The target is lysozyme.

Target sequence: MSNWVLKSSDPNLLSDIKLYEGTISYQSKLGYYKDNKFWTYKDSLGYPTIGYGHLLTEGENFKTGLTESQANELLAKDLASKVADAKSLYEQYNMTGGIELQKVLTQMVFQMGKGKVSQFKNTLSCMGRGDYKGAAAGMRNSAWYKQTTSRAEKLAKIVESL

Starting binder sequence: MLTEDEAYQMGLASLKVVIDAIKKGGLSPEDRAKIIDTLGAVAQRALDTNLYEMRRKRLMRGIEDSAKAIKGKVDEKKYENVMKALEELKKQ

All structures and binding outcomes here are computational predictions, not assay results.

Round 1 is p.Thr3Ser + p.Asn50Ser, both in binder loops. Thr3 grazes the target's Gln147, while Asn50 hydrogen-bonds to it and rests against Met112 and Trp144. The variant's predicted affinity comes out about even with the start. Ser50 keeps Gln147 and Trp144 and trades Met112 for Gln111, so a smaller polar residue seems adequate. The starting sequence remains the working design.

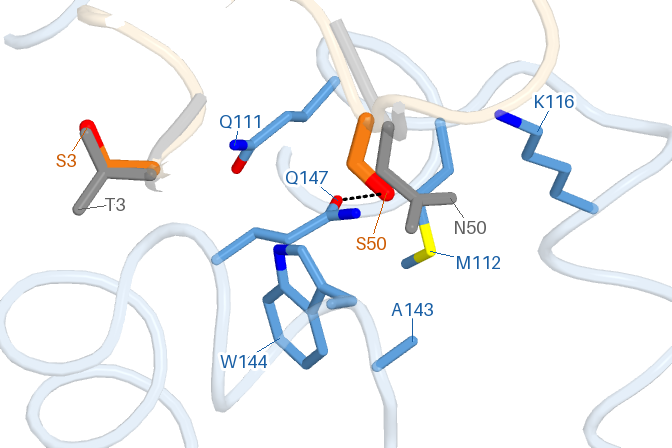
Binder mutations p.Thr3Ser + p.Asn50Ser near target Met112, Trp144 and Gln147, with old side chains gray, new ones orange and target residues blue. Dashes in these pictures mark polar contacts in a single prediction; a bond that most other predictions lack is treated as absent in the text.

Round 2 is p.Leu12Ser + p.Asp48Tyr. Leu12, in helix 1, lies against the target's Ser44 and Leu45; Asp48, in helix 2, brushes Lys116 and Gln147. With these in place, the target is predicted to be engaged about as well as before. Ser12 hydrogen-bonds to Ser44, perhaps offsetting the lost packing, and Tyr48 stays peripheral. Neither is kept.

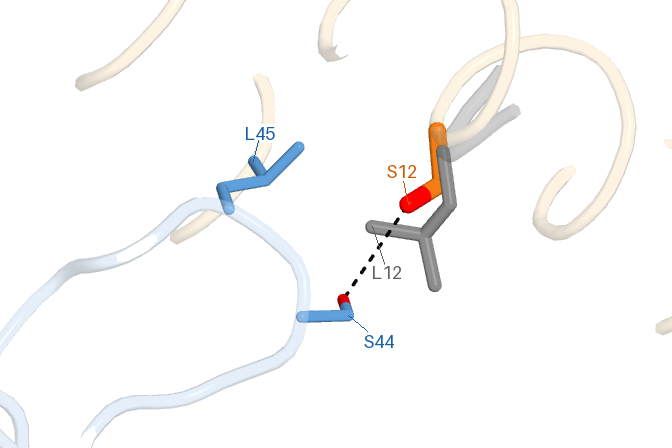
Binder p.Leu12Ser beside target Ser44 and Leu45.

Round 3 is p.Lys16Thr + p.Lys91Ser. Lys16, in helix 1, skims the target's Ser44 and Leu45, and Lys91, in helix 4, skims Gly115. Under this pair, the modelled interface becomes neither stronger nor weaker. Thr16 remains marginal and Ser91 has no lasting contact, suggesting that both lysines contribute little. The working design stands.

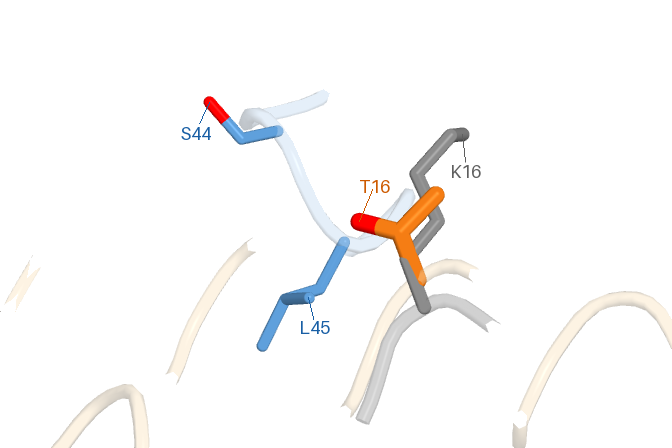
Binder p.Lys16Thr beside target Ser44 and Leu45.

Round 4 is p.Leu12Phe + p.Tyr52Ile. Leu12 meets the target's Ser44 and Leu45, and the loop residue Tyr52 leans on Tyr20, Phe110 and Gln111. Predicted affinity comes out behind the working design. Phe12 retains its partners, while Ile52 keeps Phe110, leaves the others and meets Arg151. A branched, nonpolar residue may suit this partly polar site poorly, though Phe12 could also be responsible. Both are dropped.

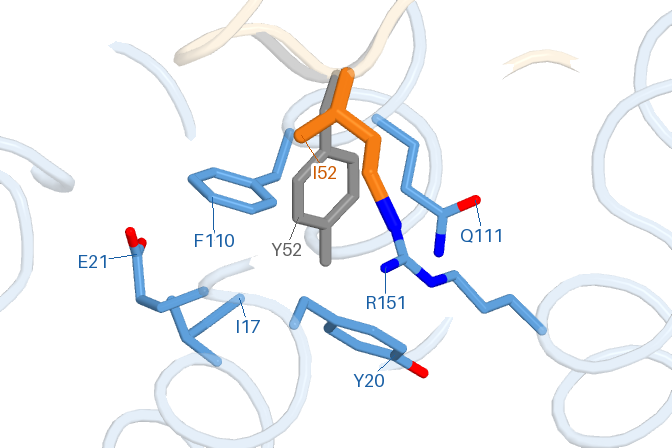
Binder p.Tyr52Ile among target Tyr20, Phe110, Gln111 and Arg151.

Round 5 is p.Leu51Met + p.Glu87Asp. Leu51, in the loop before helix 3, only brushes the target's Gln111 and Met112; Glu87, in helix 4, has no stable contact. With both in place, the target is engaged better in the model. Met51 forms a main-chain hydrogen bond with Gln111, while Asp87 stays off the interface. The loop may settle more snugly, although the effects are not separated. This becomes the working design.

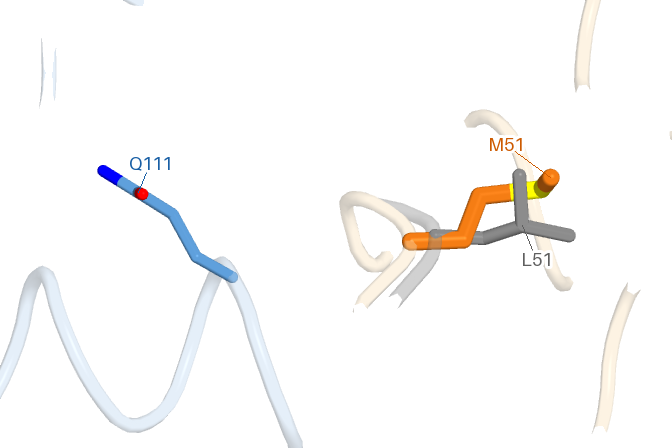
Binder p.Leu51Met beside target Gln111.

Round 6 is p.Tyr52Ser + p.Met54Phe. Tyr52 now contacts the target's Ile17, Tyr20, Phe110 and Gln111, while Met54, in helix 3, rests on Gly53. Under these mutations, the interface is predicted to become stronger. Ser52 hydrogen-bonds to Glu21 and keeps Phe110, and Phe54 spreads across Glu21, Gly53, Leu75, Asp78 and Phe110. The binder's Arg58 gives up a salt bridge with Glu21 and gains hydrogen bonds to target Thr49 and the Gly53 backbone. Plausibly the ring fills a partly hydrophobic pocket while serine makes room. Both carry forward.

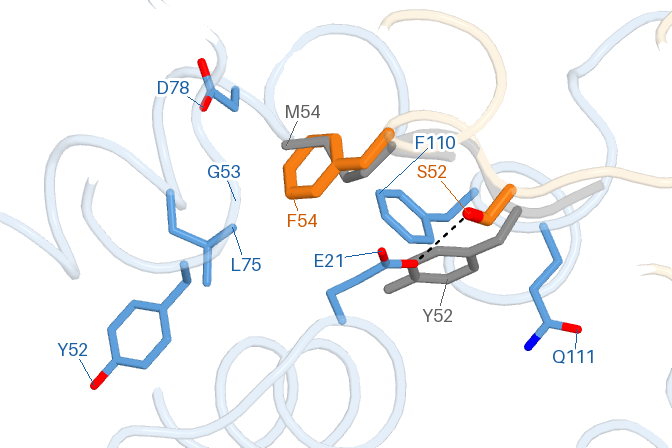
Binder p.Tyr52Ser + p.Met54Phe among target Glu21, Leu75, Asp78 and Phe110.

Round 7 is p.Thr49Phe + p.Asp65Glu. The binder's loop residue Thr49 makes a backbone hydrogen bond to target Lys116; Asp65, in helix 3, touches and hydrogen-bonds to Tyr47. Computed affinity falls behind the working design. These contacts survive and Phe49 adds Gln147, but the binder's Met1 loses Gln147 and its Glu4 loses a salt bridge with Arg151. The ring may displace the binder's N-terminus, though that bridge also vanished in rounds with even outcomes. Neither is kept.

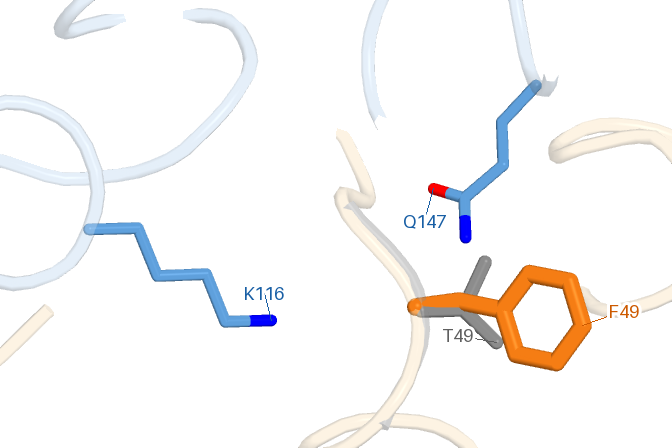
Binder p.Thr49Phe beside target Lys116 and Gln147.

Round 8 is p.Asn50Ser + p.Met51Leu + p.Glu53Ala + p.Ile70Val. Asn50 contacts the target's Met112, Trp144 and Gln147, and Met51 now only grazes Phe110, Gln111 and Met112. In helix 3, Glu53 forms a salt bridge with Lys82 and a main-chain hydrogen bond with Phe110, while Ile70 lies off the interface. With this set in place, the target is predicted to be engaged better. Ser50 and Leu51 keep their predecessors' contacts, Val70 stays clear, and Ala53 holds both partners without the salt bridge. The binder's Asp48 gains a backbone hydrogen bond to Gln147, and its Arg58 reaches target Leu55. Smaller side chains may permit a closer fit, but none can be credited alone. All enter the working design.

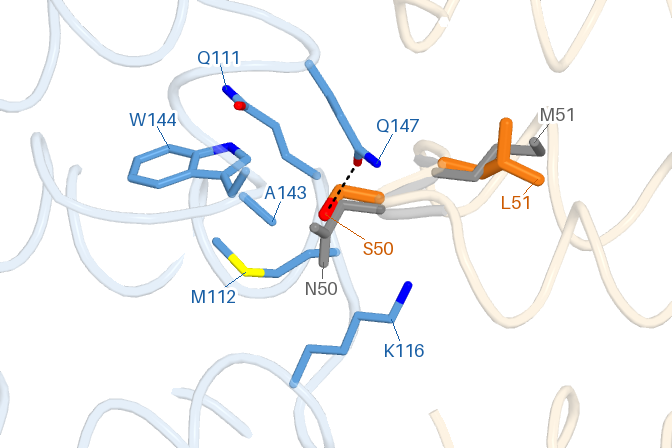
Binder p.Asn50Ser + p.Met51Leu near target Gln111, Met112, Trp144 and Gln147.

Round 9 is p.Lys16Tyr + p.Ala53Ser. Lys16 skims the target's Ser44 and Leu45, and Ala53 nestles against Lys82 and Phe110. Under this pair, the modelled interface becomes weaker. Tyr16 stays marginal, while Ser53 keeps Phe110 but loses Lys82; binder Arg58 also slips off target Leu55. A hydroxyl may fit less well than alanine's methyl here. The working design is unchanged.

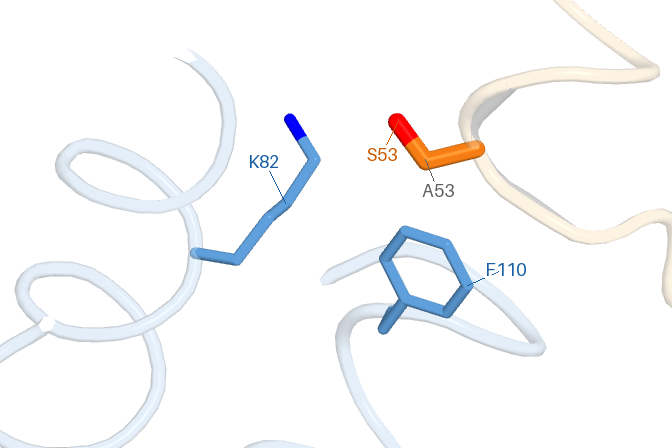
Binder p.Ala53Ser beside target Lys82 and Phe110.

Round 10 is p.Ile19Pro + p.Arg61Lys. Ile19, in helix 1, lies against the target's Leu45. Arg61, in helix 3, contacts Tyr47 and Leu55 and hydrogen-bonds to the Leu56 backbone. Predicted affinity comes out far behind. Pro19 loses Leu45, and Lys61 keeps the packing without the hydrogen bond. Proline probably also distorts the helix, since it lacks a backbone amide hydrogen. Both are discarded.

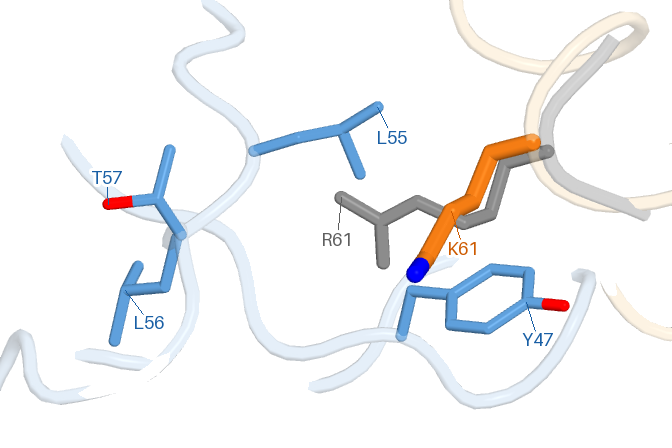
Binder p.Arg61Lys near target Tyr47, Leu55 and Leu56.

Round 11 is p.Arg55Leu + p.Arg58Gln, both in helix 3. Arg55 sits near the target's like-charged Arg151. Arg58 forms a salt bridge with Asp43, hydrogen-bonds to Thr49 and the Gly53 backbone, and touches Leu55. With these in place, predicted engagement is far worse. The binder cannot be placed reliably, so new contacts are unknown. Losing Arg58's charge and reach likely outweighs any relief of repulsion. Neither is kept.

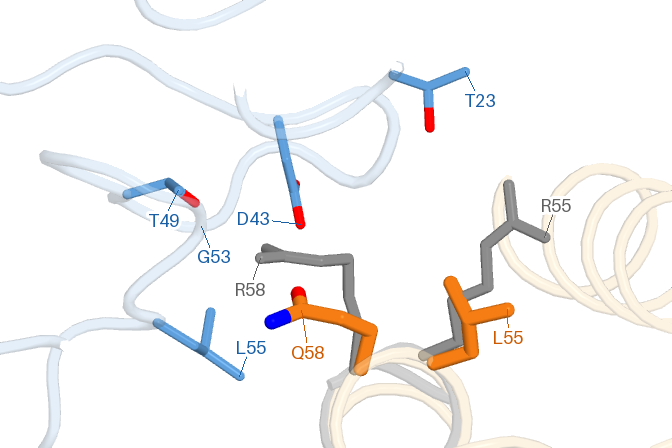
Binder p.Arg55Leu + p.Arg58Gln, overlaid on the earlier design's pose, near target Asp43, Thr49, Gly53 and Leu55.

Round 12 is p.Lys16Arg + p.Asp65Leu. Lys16 lies at the edge of the target's Ser44 and Leu45, and Asp65 hydrogen-bonds to Tyr47. Under these mutations, the interface is expected to become much weaker. Arg16 gains a hydrogen bond to the Ser44 backbone, while Leu65 touches Tyr47 but cannot bond to it. That missing polar partner is a plausible cause. The working design stands.

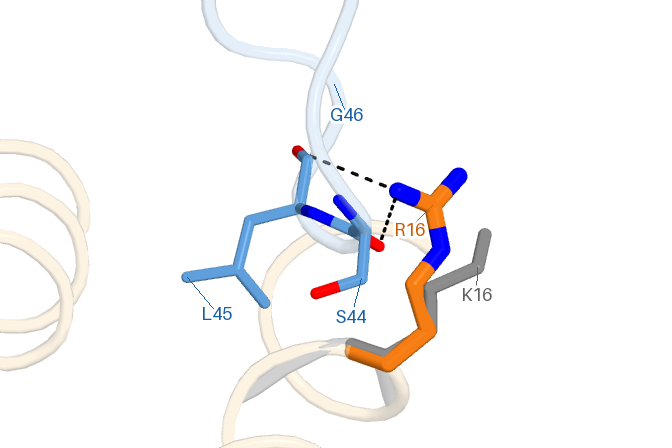
Binder p.Lys16Arg beside target Ser44, Leu45 and Gly46.

Round 13 is p.Lys16Arg + p.Arg58Asn. Lys16 is peripheral, whereas Arg58 links the target's Asp43, Thr49, Gly53 and Leu55. Computed affinity trails the working design by a wide margin. Arg16 again bonds to Ser44, but Asn58 merely grazes Asp43, Leu45 and Leu55. As in round 11, a shorter, neutral residue seems unable to sustain arginine's network. Both are dropped.

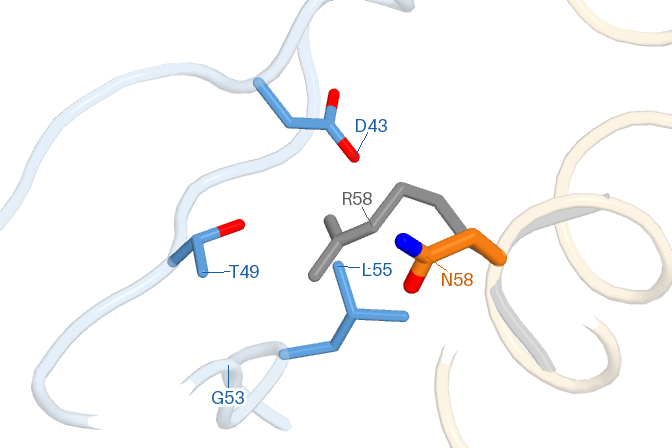
Binder p.Arg58Asn near target Asp43, Thr49, Gly53 and Leu55.

Round 14 is p.Ser50Asn + p.Ala53Lys. Ser50 contacts the target's Met112, Trp144 and Gln147, and Ala53 meets Lys82 and Phe110. With this pair in place, the target is engaged far worse in the model. Both positions keep their partners, though binder Arg58 loses target Leu55. Since earlier designs tolerated Asn50, the likelier cause is the positive charge of Lys53 beside target Lys82. Neither carries forward.

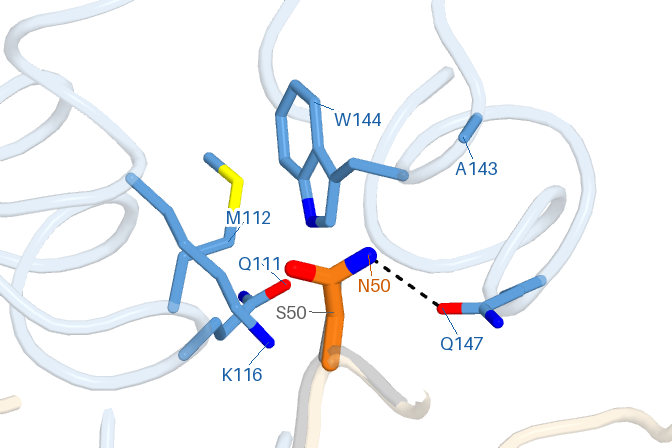
Binder p.Ser50Asn near target Met112, Trp144 and Gln147.

Round 15 is p.Lys16Arg + p.Arg61Ala. Lys16 brushes the target's Ser44 and Leu45, while Arg61 spans Tyr47, Leu55 and Leu56. Under these mutations, the predicted interface becomes weaker. Arg16 bonds to the Ser44 and Leu45 backbones, but Ala61 reaches only Tyr47, and binder Arg58 loses Gly53 and Leu55. Arg61 may therefore also steady its neighbor. The working design is retained.

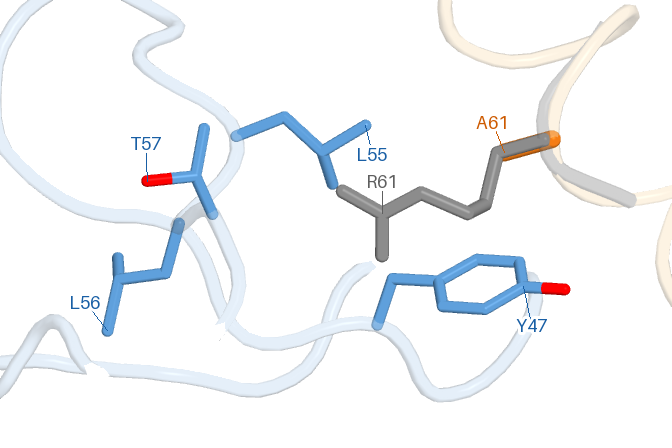
Binder p.Arg61Ala near target Tyr47, Leu55 and Leu56.

Round 16 is p.Leu15Lys + p.Ser52Glu. Leu15, in helix 1, rests against the target's Leu45, and Ser52 against Phe110. Predicted affinity comes out far behind. No reliable binding arrangement emerges, leaving the new contacts unknown. Lys15 may spoil a hydrophobic patch, and Glu52 may repel the target's Glu21. Both are discarded.

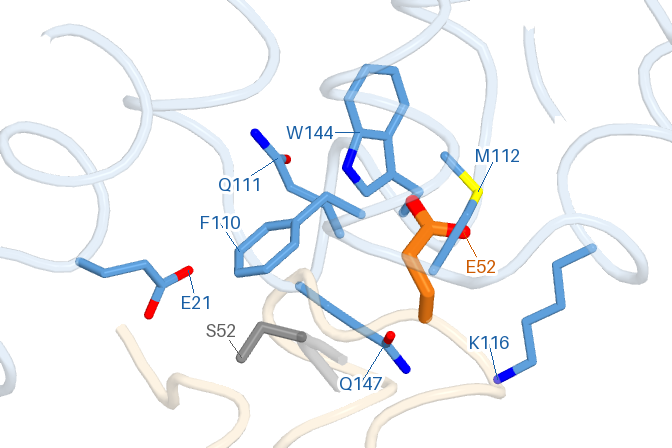
Binder p.Ser52Glu, overlaid on the earlier design's pose, near target Glu21, Phe110 and Gln111.

Round 17 is p.Arg61Leu + p.Asp65Glu. Both original residues contact the target's Tyr47, and Arg61 also reaches Leu55 and Leu56. With these in place, the target is predicted to be engaged worse. Glu65 preserves the hydrogen bond to Tyr47, but Leu61 loses Leu55 and Leu56. Every replacement of Arg61 has forfeited the Leu56 hydrogen bond, suggesting that it matters, though Glu65 may contribute. Neither is kept.

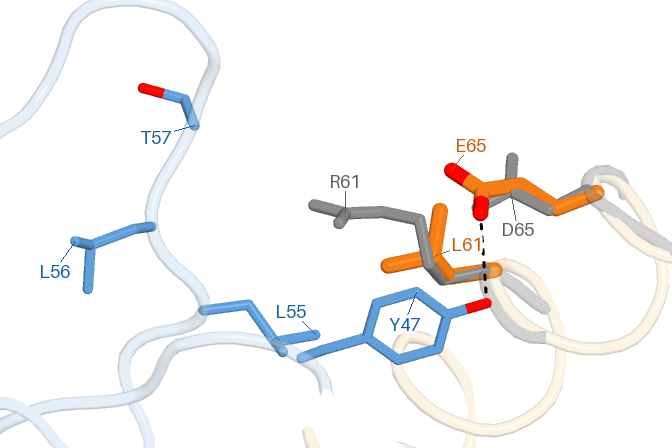
Binder p.Arg61Leu + p.Asp65Glu near target Tyr47, Leu55 and Leu56.

The best design overall comes from round 8 and is predicted to bind far better than the start, with a confidently modelled interface. It carries p.Asn50Ser + p.Tyr52Ser + p.Glu53Ala + p.Met54Phe + p.Ile70Val + p.Glu87Asp, with position 51 back to leucine.

Final binder sequence: MLTEDEAYQMGLASLKVVIDAIKKGGLSPEDRAKIIDTLGAVAQRALDTSLSAFRRKRLMRGIEDSAKAVKGKVDEKKYENVMKALDELKKQ

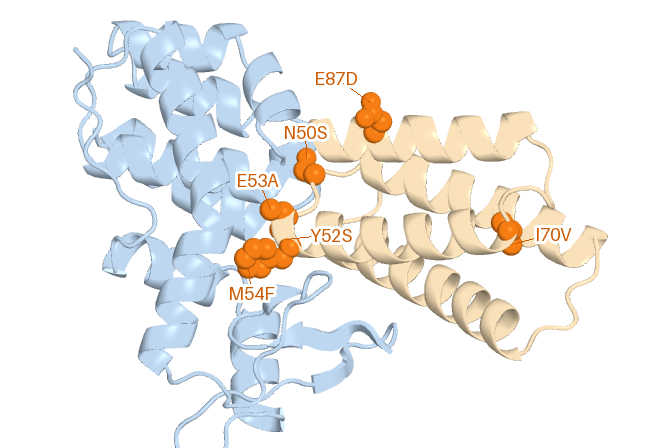
The final complex, with the target pale blue, the binder pale orange and side chains that differ from the start as orange spheres.

For this target, the predictions favor an interface carried by binder helix 3 and the loop before it, although mutations were never tested singly. They favor arginine at 58 for the target's Asp43, Thr49 and Gly53, arginine at 61 for the Leu56 backbone, and aspartate at 65 for Tyr47. Phenylalanine at 54 suits the pocket of target Ile24, Leu75, Asp78 and Phe110. Small residues fit around it: serine at 50 by target Trp144 and Gln147, serine at 52 by Phe110, and alanine at 53 by Lys82. Hydrophobic residues at binder positions 15 and 19 cover target Leu45, while position 12 appears more tolerant.

The predictions disfavor replacing Arg58 or Arg61, and putting lysine or serine at 53, glutamate or isoleucine at 52, leucine or glutamate at 65, phenylalanine at 49, lysine at 15 or proline in helix 1. Extra hydrogen bonds from position 16 do not appear to make up for losses along helix 3.